# Fitting a nanobody to a Fido domain

This site poses a problem of mixed charge: acidic and basic side chains crowd its loops, beside helices that offer some nonpolar surface. A binder must accommodate all three. The target is a Fido domain-containing protein from Lactiplantibacillus fabifermentans. Every structure and outcome here is computed, not measured in an assay.

Target sequence: MTVYLDAVQLQAMNKQLLAGTGERSFVRNSAGLDSIENLPKQRFFGTEAYPSLPAKLGITYIKLINLHCFEDANKRTAALALAMLADLNGWVLTYSNEELADLTIKVAALNDAQLDYDALYLAIENHLQPR

Starting nanobody: QVQLVESGGGLVQPGGSLRLSCVASGFPVSRYVMNWFRQAPGKEREFVAGVSGYSGSTYYADSVKGRFTVSRDDAKNTVYLQMNSLKPEDTGVYYCKRGDGDFTDDLWGQGTQVTVSS

The predicted pose of the binder on its target:
């Protein structure tokens, strides 16, 4: 059974990242957080839109980067959420911190037409190891 | 070409006041969380105060609550830090930071020195 992150958990991650420096978390787009919570569960005509774990991880990560649901730390929250969601499902995300930061910056620089979603899901899959 | 420039620091006696300014160029301060940090000699940089971009809400480190006030003038694209009842412990370089959440995209000013000494 796949474990998902909800909007409250996503906001808590953003708050945790900022609290280390004494900074405060603010939600800019709460509807966007609700959308991200539900997106990996989405079905079209009874078929899952994101049937694999790497696809579920990937779409959550991409939308956390791009929807700017928080006033601060959107990229860092997306990176943390990717690693945490993998862990909750029994996998270790094997990117180094530098690799994950670089990937996050690259994804943020692309619009939807430029982003190859399937290539990203494959890259994530290749960086997952069983716990 | 985005940039933050702090000014208004100086030497002041304990109990005195200073007003710091952070002038932003290349972006509107009203679109971002704007934070003040400070760094005393030999210590790590610490959060002081901030103001939310969207709500305008202000927030403060416990050590400065009731003495410092952060504010924002959108027409001048400037963030202020009013520092009252200054203590020797407030001595340090004060930095303005734009909060945008990126690993490598943090924007900092060069800092302004505040010295509280008798």
């Amino acid at each position: 059974m796949t474990v998902y992150l909800d909007a409250v958990q996503l906001q808590a991650m953003n708050k945790q990242l900022l609290a280390g420096t004494g900074e405060r978390s603010f939600v800019r787009n709460s509807a966007g957080l609700d959308s991200i919570e539900n997106l990996p569960k989405q079905r079209f005509f009874g078929t899952e839109a994101y049937p694999s774990l790497p696809a579920k991880l990937g779409i959550t990560y991409i939308k956390l980067i791009n929807l700017h649901c928080f006033e601060d730390a959107n990229k860092r929250t997306a990176a943390l959420a990717l690693a945490m969601l993998a862990d909750l499902n029994g996998w270790v995300l094997t990117y180094s911190n530098e690799e994950l930061a670089d990937l996050t910056i690259k994804v943020a620089a692309l619009n939807d037409a430029q982003l190859d979603y399937d290539a990203l899901y494959l890259a994530i899959e290749n960086h997952l190891q069983p716990r | 070409q985005v940039q933050l420039v702090e000014s208004g620091g100086g030497l002041v006696q304990p109990g005195g006041s200073l007003r710091l300014s952070c002038v932003a160029s290349g972006f509107p301060v009203s679109r971002y969380v704007m934070n003040w940090f400070r760094q005393a000699p030999g210590k790590e940089r610490e959060f002081v105060a901030g103001v939310s971009g969207y709500s305008g809400s202000t927030y403060y480190a416990d050590s400065v609550k009731g003495r410092f006030t952060v504010s924002r003038d959108d027409a001048k694209n400037t963030v202020y830090l009013q520092m009252n009842s200054l203590k020797p412990e407030d001595t340090g370089v004060y930095y303005c930071k734009r909060g945008d959440g990126d690993f490598t995209d943090d924007l900092w000013g060069q800092g302004t020195q505040v010295t509280v000494s008798s």

Numbering is sequential along each chain, not an antibody scheme. Each step mutates the running best, initially this nanobody, and is compared with it.

## The binding loops and the charged patch

Problem: How does predicted binding shift, if at all, with Val33Asn and Gly53Arg?

Solution: It shifts downward. Binder Val33 in CDR1 packs against target Glu71, and Gly53 in CDR2 hydrogen-bonds to that glutamate through its backbone. The variant has no reliable pose. Added polarity or bulk could be responsible, but the mutations cannot be separated.

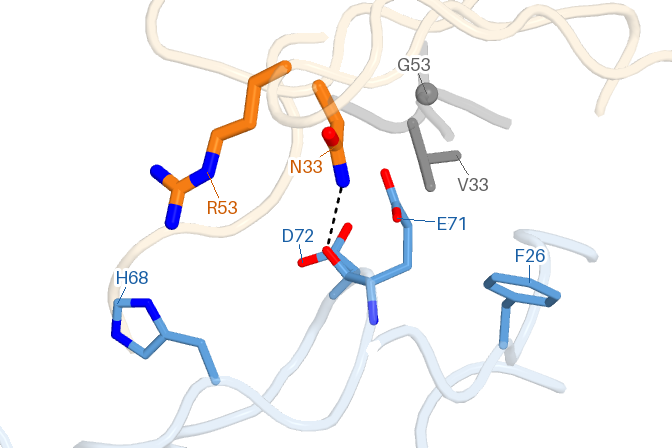
Val33Asn and Gly53Arg near target Glu71 and Asp72, with old side chains gray, new ones orange and target residues blue. These views use one predicted model apiece and draw its polar contacts as dashes; the text counts only contacts that most of the models share.

Problem: Is the Val33Arg variant predicted to be the better binder?

Solution: No, it is predicted to be far worse, with no dependable placement. Arginine might seem a natural partner for target Glu71, but valine's packing there probably needs a compact side chain.

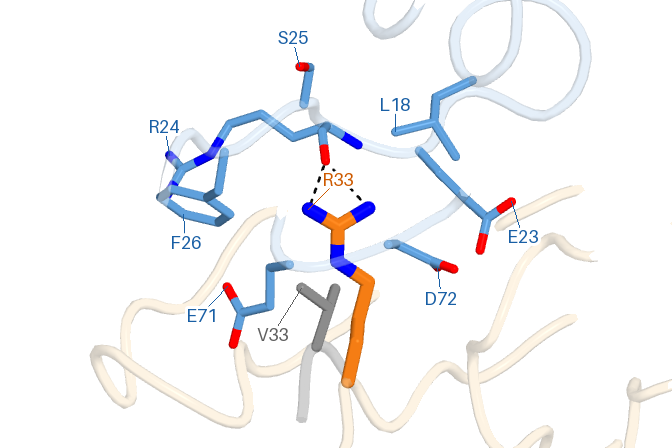
Val33Arg near target Glu23, Glu71 and Asp72.

Problem: Would Gly101Glu with Asp102Ile likely compromise the binder's hold?

Solution: Yes, severely, the model suggests, and the pose becomes uncertain. In CDR3, Gly101 makes a backbone hydrogen bond to target Asp72, and Asp102 a salt bridge to target Lys75. The pair puts an acid near an acid and removes a favorable charge; either could hurt.

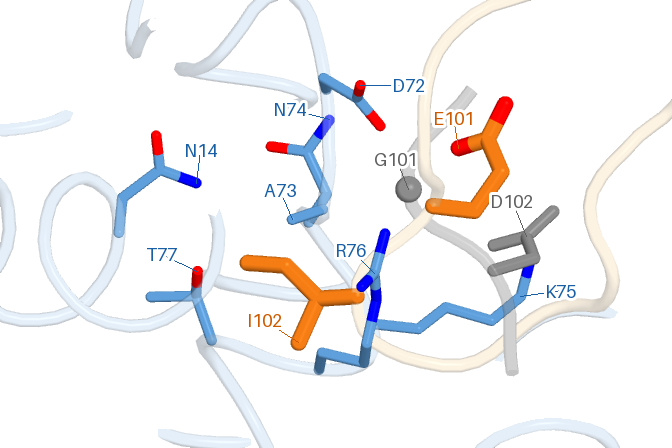
Gly101Glu and Asp102Ile laid onto the earlier pose, near target Asp72, Lys75 and Arg76.

Problem: Would swapping the running best for the Arg31Leu variant improve our hit?

Solution: No, it is a predicted setback. Binder Arg31 in CDR1 only grazes target Arg28, yet leucine leaves no convincing pose. The contacts do not explain this.

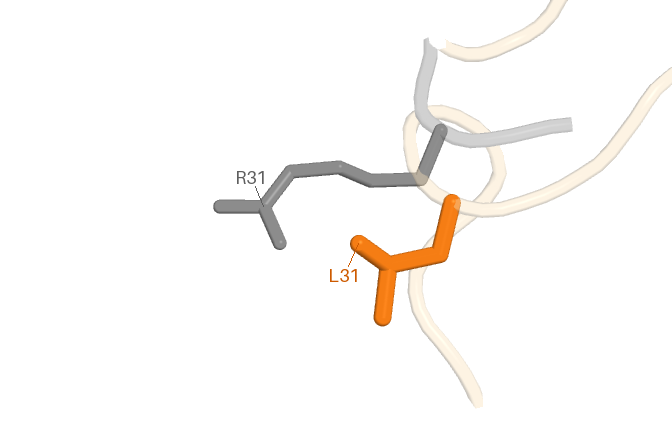
Arg31Leu, with no target residue close enough to draw.

Problem: Is the Tyr54Arg variant expected to bind less well than the running best?

Solution: Yes, much weaker binding is predicted. Binder Tyr54 in CDR2 rests against target Arg28 and Glu71, with a backbone hydrogen bond to the latter. The variant finds no settled pose, plausibly because the two arginines repel.

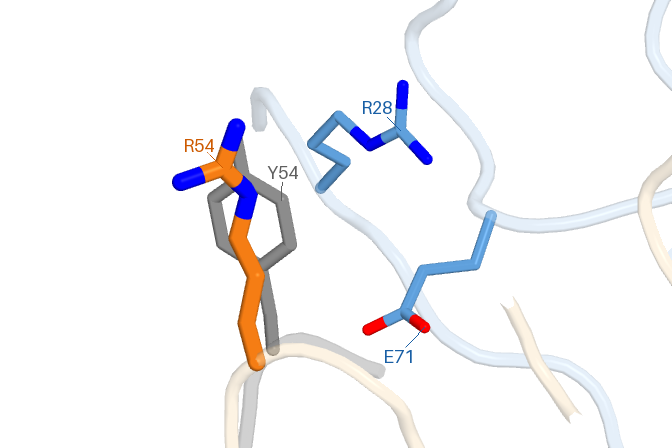
Tyr54Arg laid onto the earlier pose, near target Arg28 and Glu71.

## The helical surface and the CDR2 edge

Problem: Any predicted binding benefit from Phe103Tyr?

Solution: Yes, a predicted benefit, and it joins the running best. The CDR3 ring keeps its packing on target Lys75, Arg76, Ala101 and Thr104, and trades Ala79 for Ile105. Binder Asp102 loses its salt bridge to target Lys75 and nears Asp72, but gains Ala73 packing and a hydrogen bond to the Asn74 backbone. The benefit may come from this reseating of the loop.

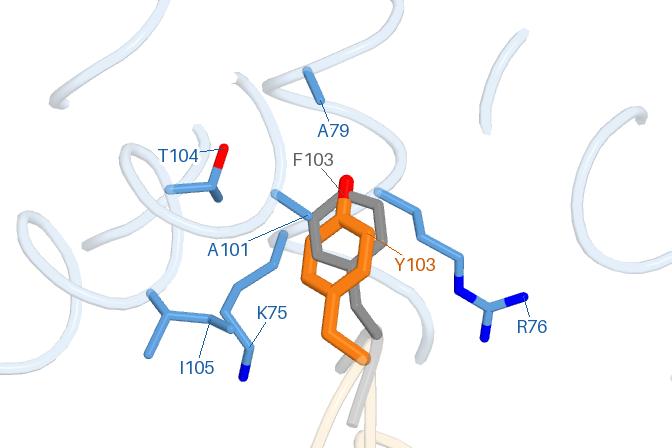
Phe103Tyr among target Lys75, Arg76, Ala79, Ala101, Thr104 and Ile105.

Problem: Which way, if any, does predicted binding move with Gly53Asp?

Solution: Sharply downward, with no trustworthy pose. Binder Gly53 offers its backbone to target Glu71, which aspartate could repel. Since arginine also appears here in a losing pair, limited room or a need for glycine's flexibility may matter more than charge.

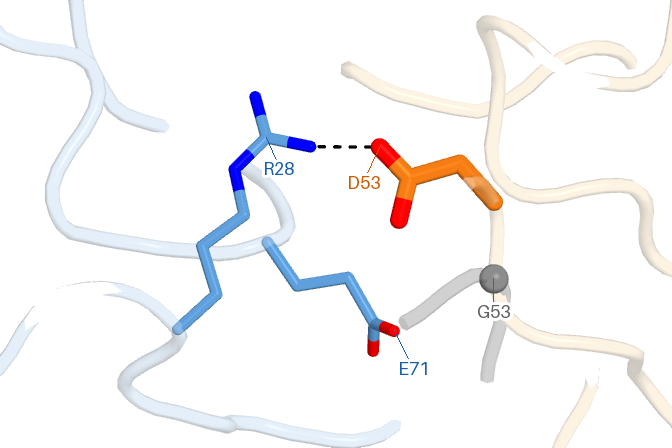
Gly53Asp near target Arg28 and Glu71.

Problem: Is Tyr59Ile predicted to give the better binder?

Solution: No, a far worse one, which cannot be placed with confidence. Binder Tyr59 in CDR2 lies against target Arg24 and Phe26. A flat ring suits both arginine and phenylalanine, and short, branched isoleucine probably cannot cover them.

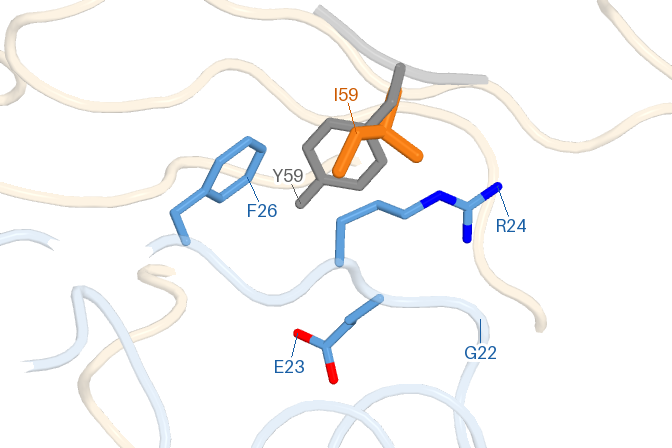
Tyr59Ile laid onto the earlier pose, near target Arg24 and Phe26.

## CDR3 and the surrounding loops

Problem: Would Asp100Tyr with Asp102Trp likely loosen the binder's hold?

Solution: Yes, greatly, by prediction, and no clear pose remains. The backbone of binder Asp100 bonds to target Asp72, while binder Asp102 now bonds to the target backbone from Asn74 to Arg76 and forms a salt bridge with Arg76. Two large rings probably cannot reproduce this polar network.

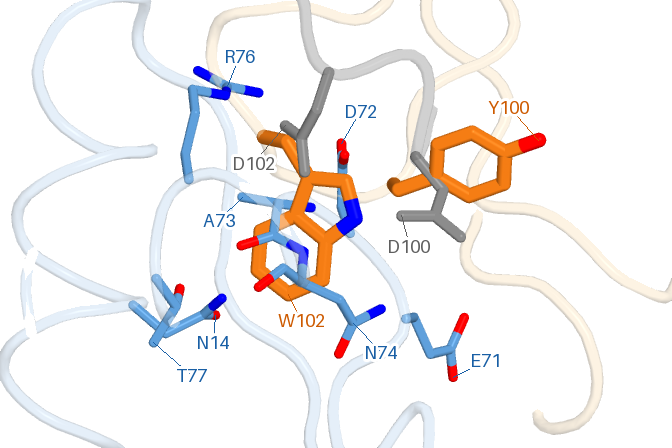
Asp100Tyr and Asp102Trp laid onto the earlier pose, near target Asp72, Asn74 and Arg76.

Problem: Would taking Tyr59Trp with Gly101Ser improve our hit?

Solution: No, the model sees a setback. Tryptophan still packs on target Arg24 and Phe26, and binder Ser57 gains contact with that phenylalanine. Ser101 makes a backbone hydrogen bond to target Asp72, which glycine by now only brushes. These contacts do not account for the decline.

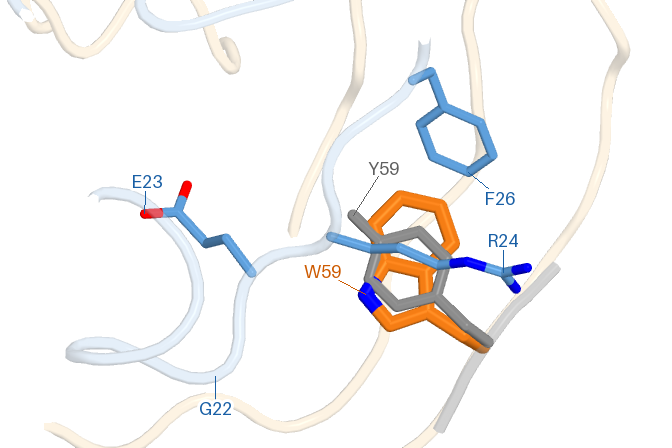
Tyr59Trp near target Arg24 and Phe26.

Problem: Is weaker binding expected from Gly99Val with Asp100Tyr?

Solution: Yes, far weaker binding is predicted, without a reliable pose. Binder Gly99 skims target Asp72, and Asp100 packs and bonds there. Tyrosine removes a clash of like charges, but the pair's added bulk may distort the loop.

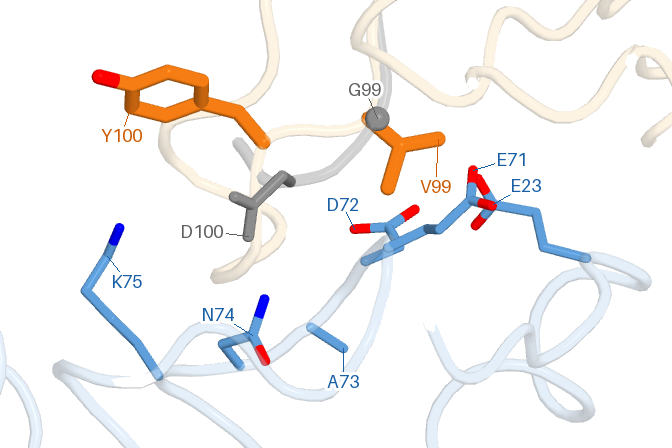
Gly99Val and Asp100Tyr laid onto the earlier pose, near target Asp72, Asn74 and Lys75.

Problem: Any predicted binding benefit from Gly101Ile?

Solution: None; it is a large predicted liability and leaves the pose unresolved. Binder Gly101 has little contact with target Asp72, so its value may lie in letting CDR3 bend. That would fit the losing pairs containing glutamate or serine here.

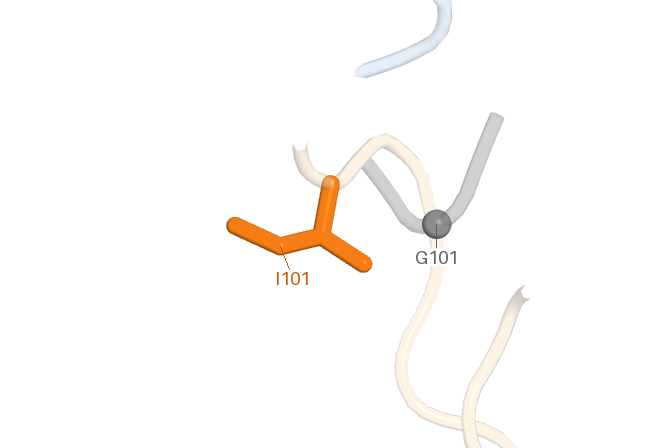
Gly101Ile laid onto the earlier pose, with no target residue close enough to draw.

Problem: How does predicted binding respond to Val29Phe with Asp106Val?

Solution: It shifts upward, and both mutations are carried forward. Neither position, in CDR1 and CDR3 respectively, touches the target steadily before or after. Binder Asp100 gains a hydrogen bond to the target's Asn74 backbone, and binder Asp102 is no longer close to target Asp72. An indirect effect on loop shape is plausible, with neither mutation isolated.

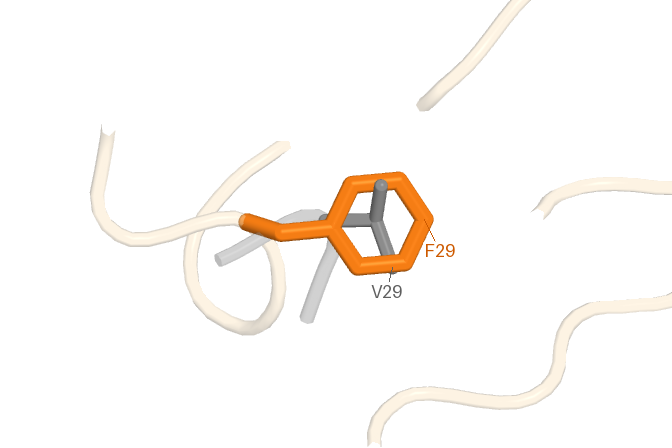
Val29Phe, with the old binder laid onto the new pose and no target residue close enough to draw.

## CDR2 and CDR3 together

Problem: Is the variant with Ser52Ile and Tyr103Trp predicted to be the better binder?

Solution: No, it is predicted far worse and lacks a credible pose. Isoleucine cannot make binder Ser52's side-chain hydrogen bond to target Glu71, and tryptophan may be too large for Tyr103's place against the target helices. Either could be responsible.

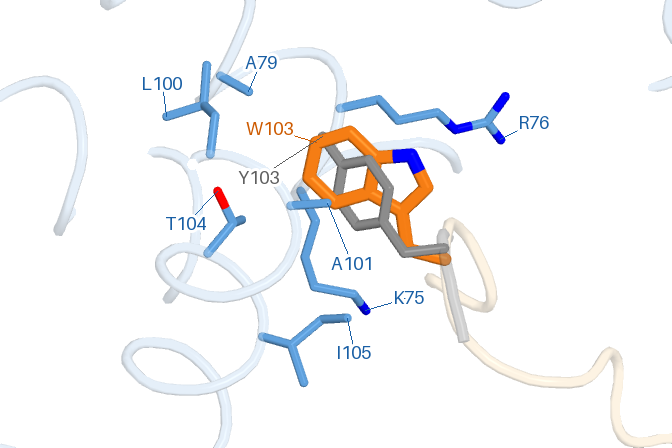
Tyr103Trp near target Lys75, Arg76, Ala101, Thr104 and Ile105.

Problem: Would Tyr54Asp with Tyr103Phe likely compromise the hold?

Solution: Unlikely; the hold is predicted to tighten, and both enter the running best. Asp54 keeps tyrosine's packing on target Arg28 and adds a salt bridge. Phe103 retains the contacts of Tyr103, while binder Asp105 gains packing on target Ile105. The new charge pair is an appealing explanation, consistent with arginine's poor showing at 54, but it is not tested alone.

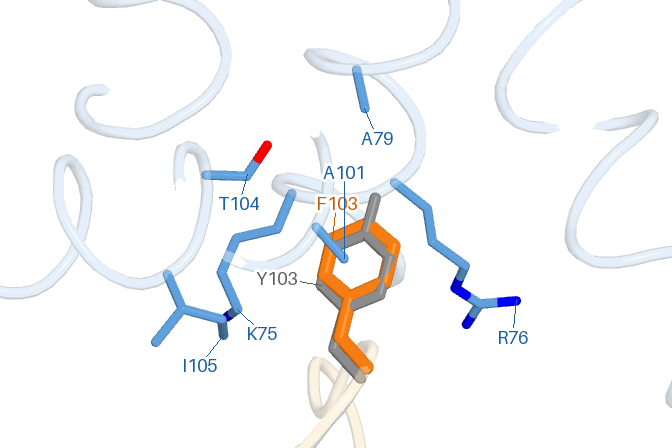
Tyr103Phe among target Lys75, Arg76, Ala101, Thr104 and Ile105.

Problem: Would switching to Gly53Arg with Asp100Asn improve our hit?

Solution: No, it is a major predicted setback, with no firm pose. Binder Gly53 now scarcely meets target Glu71, while Asp100 hydrogen-bonds along the target from Asp72 to Lys75. Asparagine keeps the size but loses a charge that may suit those backbone NH groups. Replacing Gly53 has already proved costly, so the cause is ambiguous.

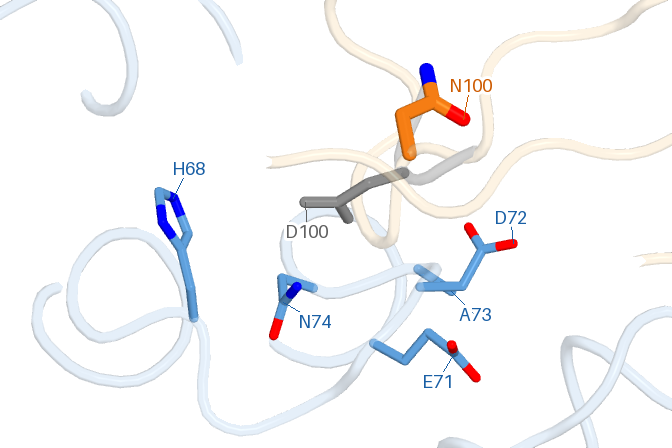
Asp100Asn laid onto the earlier pose, near target Asp72, Ala73 and Asn74.

Problem: Is the variant with Asp54Tyr and Asp100Thr expected to bind less well?

Solution: Yes, much weaker binding is predicted, again without a secure pose. Tyrosine gives up the salt bridge to target Arg28, and threonine probably cannot maintain Asp100's bonds around target Asn74. Earlier designs tolerate Tyr54, which casts suspicion on position 100 without isolating it.

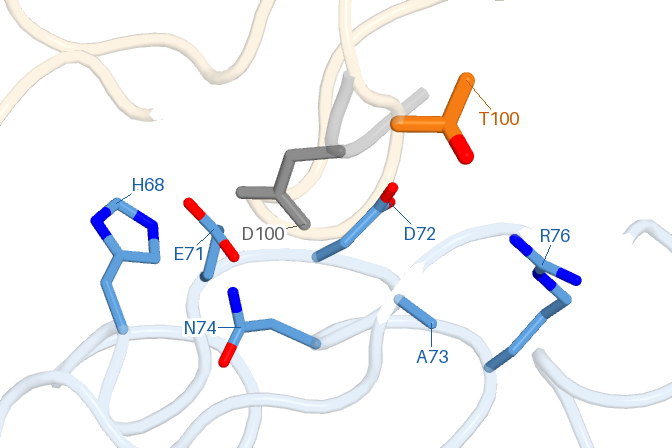
Asp100Thr laid onto the earlier pose, near target Asp72, Ala73 and Asn74.

## What the target wants

The overall best differs from the start by Val29Phe, Tyr54Asp and Asp106Val. It has a confidently modelled interface and is predicted to bind far better than the starting nanobody.

Final sequence: QVQLVESGGGLVQPGGSLRLSCVASGFPFSRYVMNWFRQAPGKEREFVAGVSGDSGSTYYADSVKGRFTVSRDDAKNTVYLQMNSLKPEDTGVYYCKRGDGDFTDVLWGQGTQVTVSS

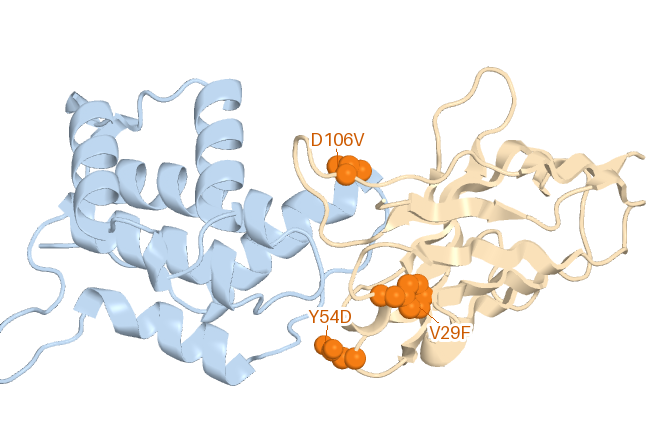
The final complex, with the target pale blue, the binder pale orange and side chains that differ from the start as orange spheres.

The predictions favor small acids in CDR3: Asp100 and Asp102 engage the target backbone from Ala73 to Arg76, and Asp102 also pairs with Arg76, although neither is mutated alone. Phenylalanine or tyrosine at binder position 103 fits against the helices. Elsewhere, the favored design pairs binder Asp54 with target Arg28, Asp105 with target Lys75, and Lys97 with target Glu23. Compact Val33 and hydrogen-bonding Ser52 meet target Glu71, aromatic Tyr59 covers target Arg24, and binder Asn35, Phe37 and Phe47 surround target Glu23.

The predictions also favor keeping binder Arg31, Gly53 and Gly101, and avoiding arginine at 33 or 54, isoleucine at 59 and added bulk along positions 99 to 102.